# An antibody Fv against a Schistosoma EF-hand protein

The target is the EFhand_Ca_insen domain-containing protein from Schistosoma, possibly a single domain of it: MTRDNVDEATEEQLIQSFKTLGGDKGYITAQDIKDRLSASDAEYCLQNMPVLNGPTGDSGALDFESFAYSICGRKPTS

The starting Fv, with heavy chain (HC) and light chain (LC) each numbered sequentially: VH: EVQLVQSGAEVKKPGSSVKVSCKASGYSVYSYAIHWVRQAPGQSLEWIGYIFSKYDLIDYNQKFKNRATLTVDNPTNTAYMELSSLRSEDTAFYYCVNSPDFDYYWGQGTLVTVSS VL: DIQLTQSPSTLSASVGDRVTITCRASESSNSILFNLVTWFQQKPGKAPKLLMYATKNLGSGVPSRFSGSGSGTEFTLTISSLQPDDFATYYCQQRYNGLWSFGQGTKVEVK

The predicted pose of the binder on its target:
């Protein structure tokens, strides 16, 4: 039995949860994380979510897709 | 490379306070969260709290909330944990833990002994 | 508060054995971040060392004989072929309702 389908479903669910947290903006910020998550969840997200480059990065947008991939997907061998 | 170097062992009397330092190199104590965890001899690990200065986040295990104080000093790149109203049950190794980029870096531990 | 219960508390094994350690949470987390478990290895007189993060991901420099799995309230750490360096105590850790919680530990010792 492969684990890839379970990991992909979990990754998508997590991404959708972060998208919902961002509301109509379509992105999330450190303040969104602080306001909506527990202290330890906020710490984990803020510790491990990079800031997006470009115009949304100027608004403090966080790369929750890369974060979700790192947690739920396979980590590339580097 | 993250390295966390803690202050030396301490012997304290009940009712006093202790302040353990944790000097970081490789990463800034401002930019990444510092957690504090203790371990009584022969026992499991117990989380005390964390401080994440960049985002103005600080939280404590409720067991310690009225006795523990976490601070950082950015110029010296050093984190501190102060525990007041010490009692014999506080005898433990105290660790600072820095967790950048899904990694975990532990200090070497500081033995605090509380005895009359 | 959540309790993490590891089983067994002590495990006697020989080099080459397959070793499985279980971590069970007393309840499931409703956190957006999950039911994720971190595993640490600790040797006497040393600080803990990261082994696994986010349930199944190897820490940096950790040998591939270590693997992790699980979801909900039950998680496992497996060592496919025990090596001499693997005799140690293992702790699971989880975030729950804003807290870090640790299992009581599993000591893996020489049979």
């Amino acid at each position: 039995m492969t684990r890839d389908n379970v990991d992909e479903a979990t990754e998508e669910q997590l991404i959708q949860s972060f998208k919902t947290l961002g509301g109509d903006k379509g992105y999330i910020t450190a303040q969104d994380i602080k306001d909506r998550l527990s202290a330890s969840d906020a710490e984990y997200c803020l510790q491990n979510m990079p800031v997006l480059n470009g115009p949304t990065g100027d608004s403090g947008a966080l790369d929750f897709e890369s974060f979700a991939y790192s947690i739920c997907g396979r980590k590339p061998t580097s | 490379e993250v390295q966390l170097v803690q202050s030396g062992a301490e012997v304290k009397k009940p009712g006093s306070s202790v302040k353990v330092s944790c000097k970081a190199s490789g990463y800034s104590v401002y930019s990444y969260a510092i957690h504090w965890v203790r371990q009584a001899p022969g026992q499991s690990l117990e989380w005390i709290g964390y401080i994440f200065s960049k985002y103005d986040l600080i939280d404590y295990n409720q067991k310690f909330k009225n006795r523990a104080t976490l601070t950082v000093d950015n110029p010296t790149n050093t984190a501190y944990m102060e525990l007041s109203s010490l009692r014999s049950e506080d005898t433990a190794f105290y660790y600072c833990v820095n967790s950048p980029d899904f990694d975990y870096y532990w200090g070497q531990g500081t033995l605090v002994t509380v005895s009359s | 508060d959540i309790q993490l219960t590891q089983s067994p508390s002590t495990l006697s094994a020989s080099v080459g054995d397959r070793v499985t350690i279980t971590c069970r949470a007393s309840e499931s987390s409703n956190s957006i971040l999950f039911n994720l478990v971190t595993w640490f290895q600790q040797k006497p007189g040393k600080a803990p060392k990261l082994l696994m993060y986010a349930t199944k991901n190897l820490g940096s420099g950790v040998p591939s004989r270590f693997s992790g799995s699980g979801s909900g309230t039950e998680f496992t750490l497996t060592i496919s072929s025990l090596q001499p360096d693997d005799f140690a105590t293992y702790y699971c850790q989880q975030r729950y309702n804003g807290l870090w919680s640790f299992g009581q530990g599993t000591k893996v010792e020489v049979k």

All structures and binding effects described here are computed, not measured.

## The loops around target E43 and Q47

The first design combines HC Y32E, HC S99G, LC L36F and LC R95H, and scoring suggests better binding to the target. HC E32 in CDR-H1 hydrogen-bonds to target Q47, where the tyrosine only packed, and HC G99 keeps its backbone bond to that glutamine. LC F36 in CDR-L1 lies on target I71, as the leucine did. LC H95 in CDR-L3 stays against target Y44 but gives up the arginine's salt bridge to E43, so that bridge appears dispensable. No single substitution can take the credit, and all four enter the baseline.

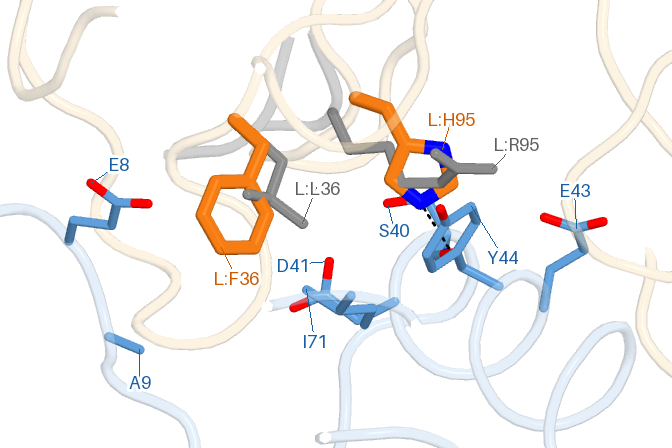
LC R95H and LC L36F near target E43, Y44 and I71, with old side chains gray, new ones orange and target residues blue. In every panel, a dashed line is a polar contact in that particular model; the text follows the consensus of the predictions, so the two can differ.

According to the prediction, HC Y55I with LC F34I makes the binder much worse at holding the target. In the baseline, HC Y55 in CDR-H2 rests on target A30 and L46 and bonds through its backbone to K34, while LC F34 covers target D41 and Y44. Isoleucine is shorter and branches near the backbone, so it may not replace either ring. The variant has no reliable pose in which to check this.

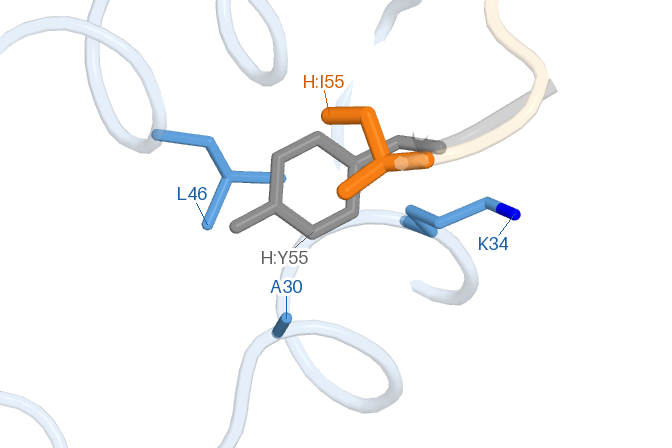
HC Y55I beside target A30, K34 and L46.

For HC E32Y, HC F102H, LC F36L and LC K56S, the computed consequence for complex formation is a large loss, again without a dependable pose. HC E32Y and LC F36L restore starting residues, and LC K56S removes a positive charge near target K75. I suspect HC F102H most. This CDR-H3 phenylalanine nestles among target Y44, N48, F67, S70 and I71, a largely nonpolar site that should suit a smaller, polar histidine poorly.

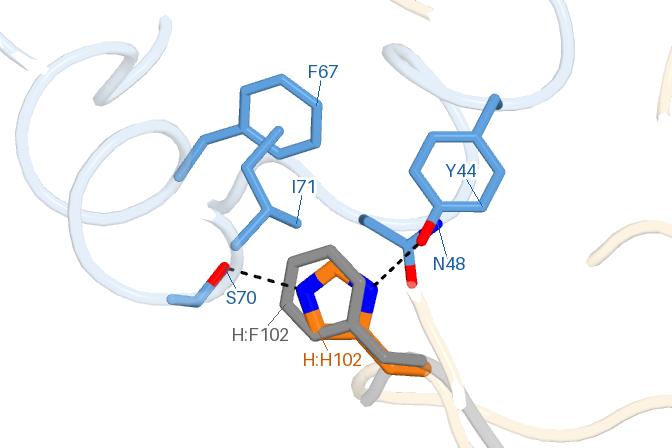
HC F102H among target Y44, N48, F67, S70 and I71.

Scoring HC E32D, HC Y55S, HC P100Y and HC F102L suggests far poorer binding. The rings at HC 55 and 102 both go, aspartate shortens the reach toward target Q47, and a bulky tyrosine replaces a proline that only grazed Q47 and N48. The complex cannot be placed with confidence, and any of these could be responsible.

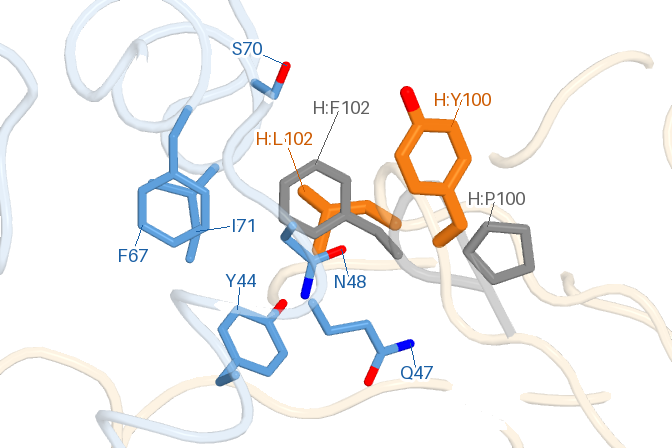
HC F102L and HC P100Y near target Y44, Q47, N48 and I71.

## CDR-H2 and its neighbors along target A39 to N48

The prediction for HC L57F, HC P100L, LC S31G and LC G98R is a much weaker hold on the target. HC F57 adds target L46 to the leucine's contact with K34, but the pose shifts. LC G31 loses the serine's hydrogen bond to target D41, LC R98 loses the glycine's backbone bond to S40, and HC L100 finds no stable partner. HC E32 and HC A33 also let go of target Q47. The extra packing apparently cannot pay for these polar contacts.

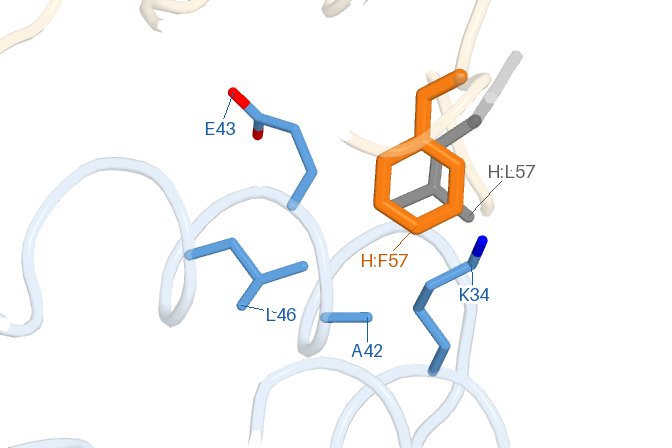
HC L57F beside target K34, A42, E43 and L46.

HC Y50D, LC S31G, LC N35R and LC G98S together bring a large predicted loss and no trustworthy pose. HC Y50 packed on target A39 and E43 and bonded to the A39 backbone, so an aspartate there could be repelled by E43. The hydroxyl that bound target D41 is again gone, and serine replaces the glycine bonded to S40. LC N35 had no lasting contact to lose.

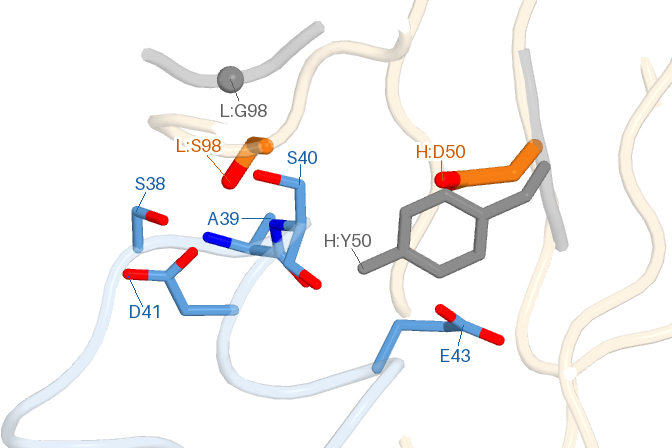
HC Y50D and LC G98S laid onto the earlier design's pose, near target A39, S40 and E43.

Scoring HC E32N, HC F52N, LC F36L and LC V37A points to much poorer binding. HC F52 spans target E43, L46 and Q47, a helical face that a small amide would probably leave uncovered. The other substitutions alter a partner of target Q47, shrink the contact with I71 and trim a valine with no steady target contact. With the pose unresolved, blaming the lost HC F52 ring remains an inference.

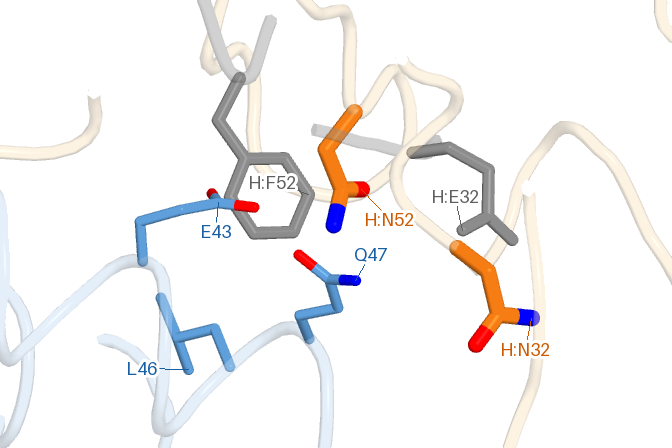
HC F52N and HC E32N beside target E43, L46 and Q47.

According to the prediction, HC G99S with HC F102Y leaves the binder far worse at holding the target. HC S99 only brushes target Q47 and N48, without the glycine's backbone bond. HC Y102 keeps the same packing partners but loses its backbone bond to target N48. Serine did bond to Q47 in the starting design, so the added tyrosine hydroxyl may be what unsettles the loop.

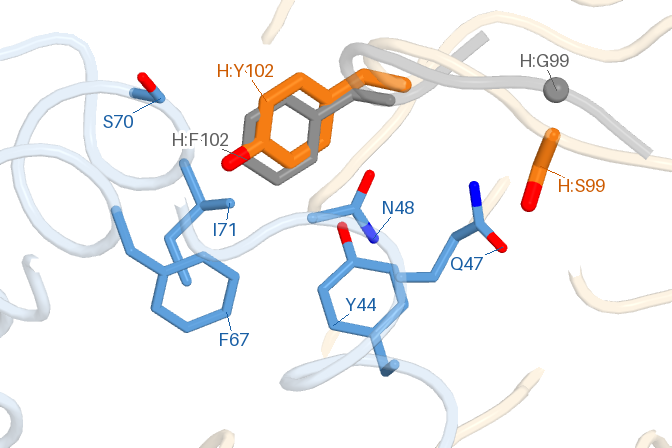
HC F102Y and HC G99S near target Y44, Q47, N48 and F67.

With HC A33Q and HC Y50T, the modelled effect on complex formation is a heavy loss, and no pose is convincing. HC A33 sits against target E43 while its backbone binds Q47, which may leave little room for glutamine. Threonine at HC 50 also gives up the tyrosine's reach to the target A39 backbone.

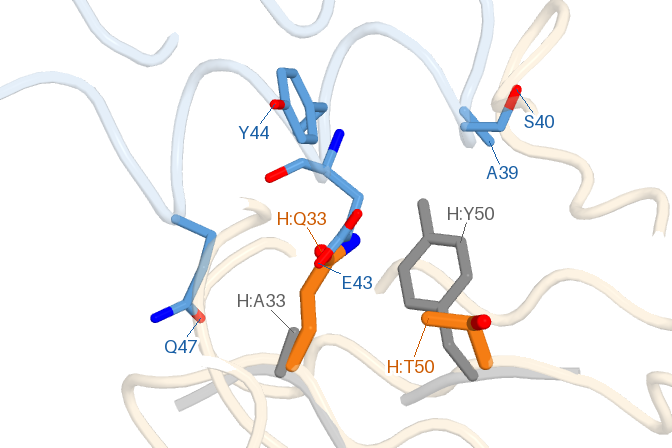
HC A33Q and HC Y50T laid onto the earlier design's pose, near target A39, E43 and Q47.

Scoring HC Y50V with LC L99A suggests better binding. The valine loses the tyrosine's hydrogen bond and hardly reaches target E43, while LC 99 skims target S40 both before and after. In CDR-L1, LC I32 recovers target F18 and L37, and LC L33 trades L14 and F18 for Y44. Less bulk may let the loops settle, although the contacts do not clearly explain the gain. Tyrosine is evidently not essential at HC 50, and both substitutions join the baseline.

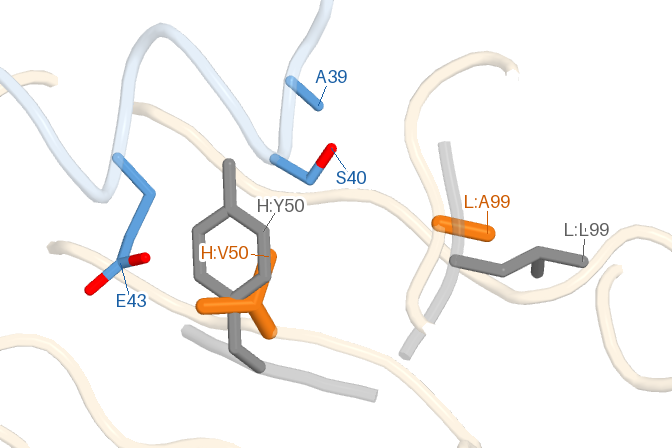
HC Y50V and LC L99A near target A39, S40 and E43.

## CDR-L1, CDR-H3 and the target's hydrophobic face

HC Y55L, LC L33F, LC F36Y and LC G98D are predicted to weaken the hold severely, leaving no credible pose. The HC ring over target A30 and L46 is removed once more. The LC side chains against target Y44, I71 and C72 grow, and an acid arrives near S40, on an already acidic helix. Lost packing, crowding and repulsion are all plausible.

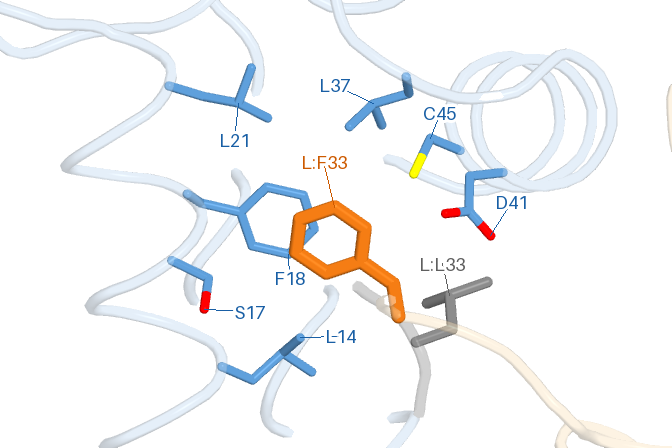
LC L33F near target L14, F18, L37 and D41.

For LC I32L with LC F34I, the computed consequence is essentially no difference, and the baseline stays. LC L32 keeps target F18 and L37, drops L14 and S17, and gains a backbone bond to D41. LC I34 loses the ring's contact with target Q13. That tolerance points toward HC Y55I as the earlier problem, though LC F34 had different partners then.

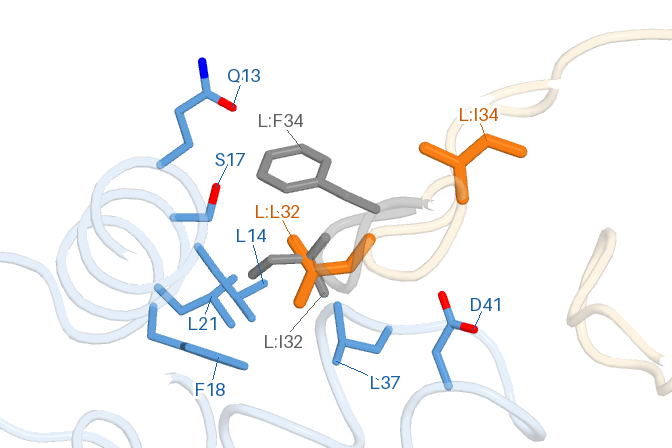
LC I32L and LC F34I near target Q13, L14, F18 and L37.

Scoring HC D56Q, HC Y104L, LC I32L and LC F36Y suggests far poorer binding. The HC substitutions lose only glancing contacts with target K34 and Y44, but the pose moves. LC L32 slides to target T10, Q13 and L14, and LC Y36 hydrogen-bonds to Y44 while leaving C72. HC F102 comes away from target Y44 and N48, which probably outweighs the new bonds.

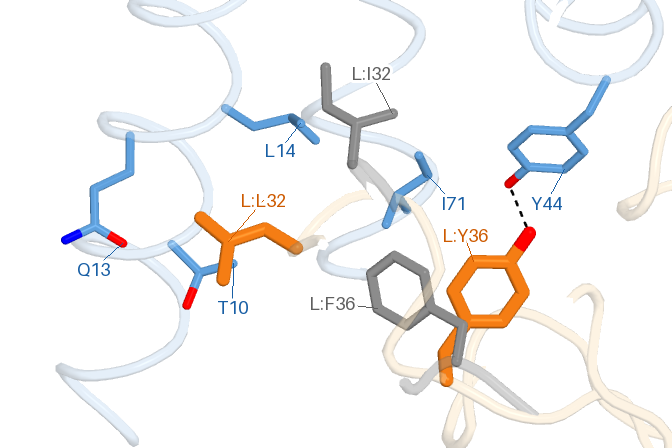
LC I32L and LC F36Y near target T10, L14, Y44 and I71, with the old binder laid onto the new pose.

According to the prediction, HC F52W with HC F102Y makes the binder worse at holding the target. Tryptophan keeps target E43, L46 and Q47 without adding a partner. HC Y102 retains its backbone bond to target N48 this time but loses I71. As the pose shifts, the bonds from HC A33 to target Q47 and from LC S31 to D41 break. The larger side chains seem to disturb a close fit.

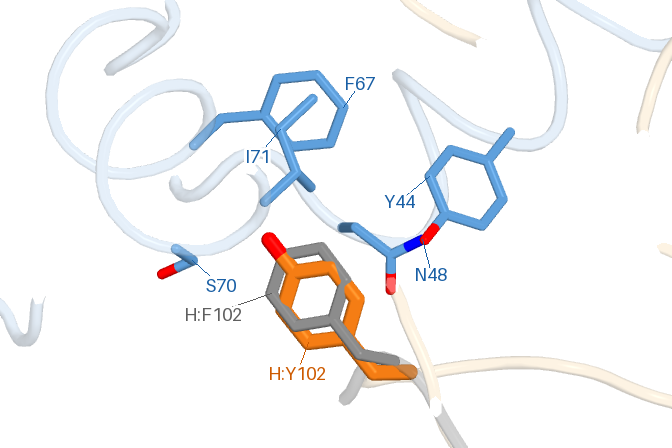
HC F102Y among target Y44, N48, F67, S70 and I71.

The predicted result of HC G99R, LC S31M, LC L33Y and LC Y96K is a large loss. Locally, much looks attractive: HC R99 forms a salt bridge with target E43 and packs on Y44, LC Y33 moves from Y44 to F18 and L37, and LC K96 just reaches D41. But LC M31 trades the target D41 hydrogen bond for packing on L37, and in the shifted pose HC D101 loses its backbone bond to N48. The salt bridge apparently cannot compensate.

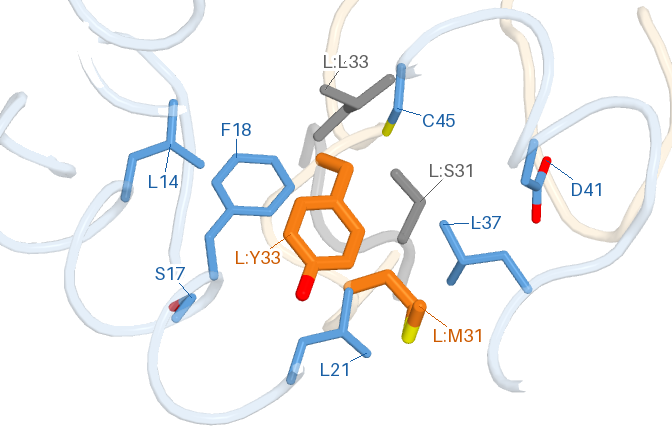
LC L33Y and LC S31M near target F18, L37 and D41.

Scoring HC Y104W with LC S31N indicates much poorer binding. Neither new side chain holds a target contact, so the serine's bond to target D41 is lost. HC D59 moves onto target S40 while HC F102 leaves Y44 and N48, much as in the design carrying HC Y104L. HC Y104 may therefore support CDR-H3 despite scarcely touching the target, though neither design isolates it.

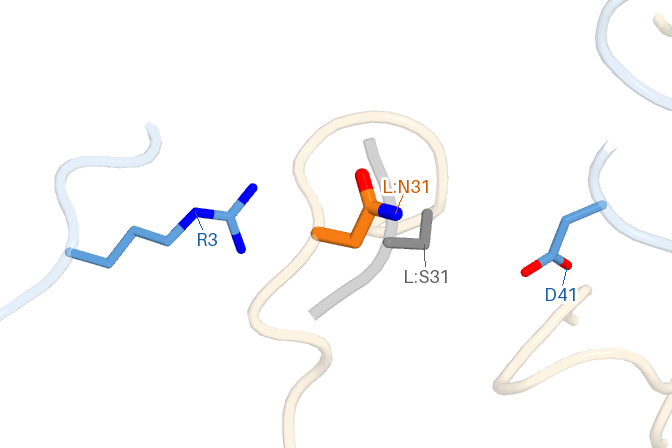
LC S31N with target R3 and D41.

## CDR-H1 against target E43 and Q47

According to the prediction, HC E32N, HC A33G, HC D101N and LC Y96F make the binder no better or worse at holding the target. HC N32 and HC G33 still bond to target Q47, though glycine gives up packing on E43. HC N101 keeps the backbone bond to target N48, and LC 96 stays out of contact. Hydrogen bonding thus seems to matter more than charge at HC 32 and 101. The baseline is kept.

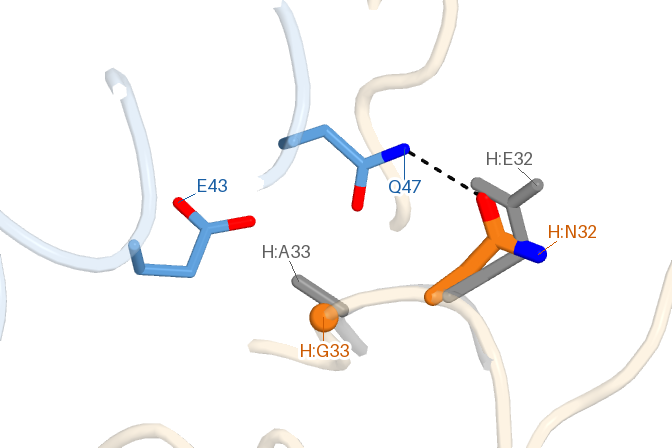
HC A33G and HC E32N beside target E43 and Q47.

HC A33G, HC H35N, LC F34G and LC V37A yield a predicted gain in complex formation. HC G33 and HC N35 preserve the hydrogen bonds to target Q47 and E43, respectively, while shedding their packing on E43. LC G34 gives up target Q13, and LC 37 has no stable contact either way. HC W47, HC V50 and HC L57 now pack on target S40, A39 and K34, as if smaller side chains allow a closer approach. All four substitutions are kept, and the credit belongs to the set.

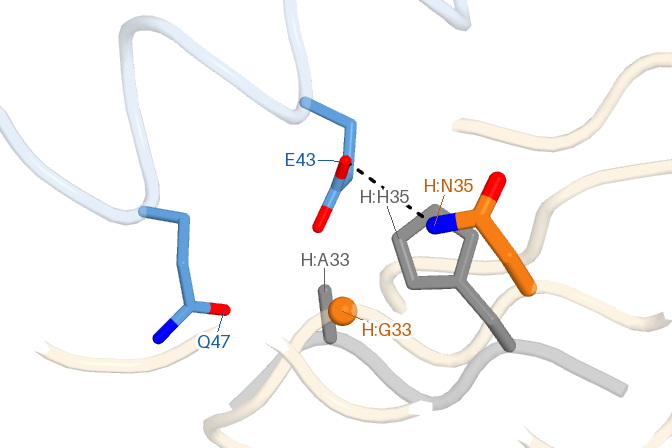
HC A33G and HC H35N beside target E43 and Q47.

## What the target wants

This last design is the best overall, with a confidently modelled interface and far better predicted binding than the start. It carries HC Y32E, A33G, H35N, Y50V and S99G, and LC F34G, L36F, V37A, R95H and L99A.

Final sequence: VH: EVQLVQSGAEVKKPGSSVKVSCKASGYSVYSEGINWVRQAPGQSLEWIGVIFSKYDLIDYNQKFKNRATLTVDNPTNTAYMELSSLRSEDTAFYYCVNGPDFDYYWGQGTLVTVSS VL: DIQLTQSPSTLSASVGDRVTITCRASESSNSILGNFATWFQQKPGKAPKLLMYATKNLGSGVPSRFSGSGSGTEFTLTISSLQPDDFATYYCQQHYNGAWSFGQGTKVEVK

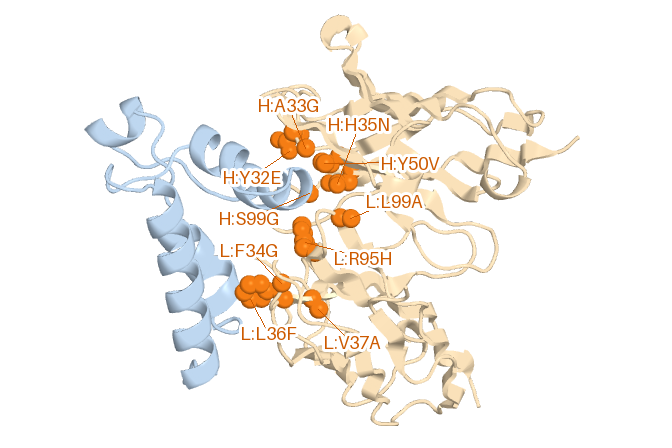
The final complex, with the target pale blue, the binder pale orange and side chains that differ from the start as orange spheres.

The predictions favor aromatic anchors on the target's helices: phenylalanine at HC 102 among Y44, F67 and I71, phenylalanine at HC 52 across E43, L46 and Q47, and tyrosine at HC 55 over A30 and L46. They also favor an aliphatic side chain at LC 32 against target F18 and L37, leucine at LC 33 on Y44, and phenylalanine at LC 36 on I71.

Around these, the favored designs hydrogen-bond to target D41 through LC S31, to E43 through HC 35, to Q47 through HC 32 and the HC 33 backbone, and to N48 through the CDR-H3 backbone. They have small residues at HC 33, 50 and 99 and at LC 98 and 99, and they do without a salt bridge to target E43.

The predictions argue against replacing the HC anchors, adding a hydroxyl at HC 102 or LC 36, changing LC S31 or HC Y104, and putting bulk or acid beside target A39 to E43. Every substitution was tested alongside others, so these preferences are inferred from combinations.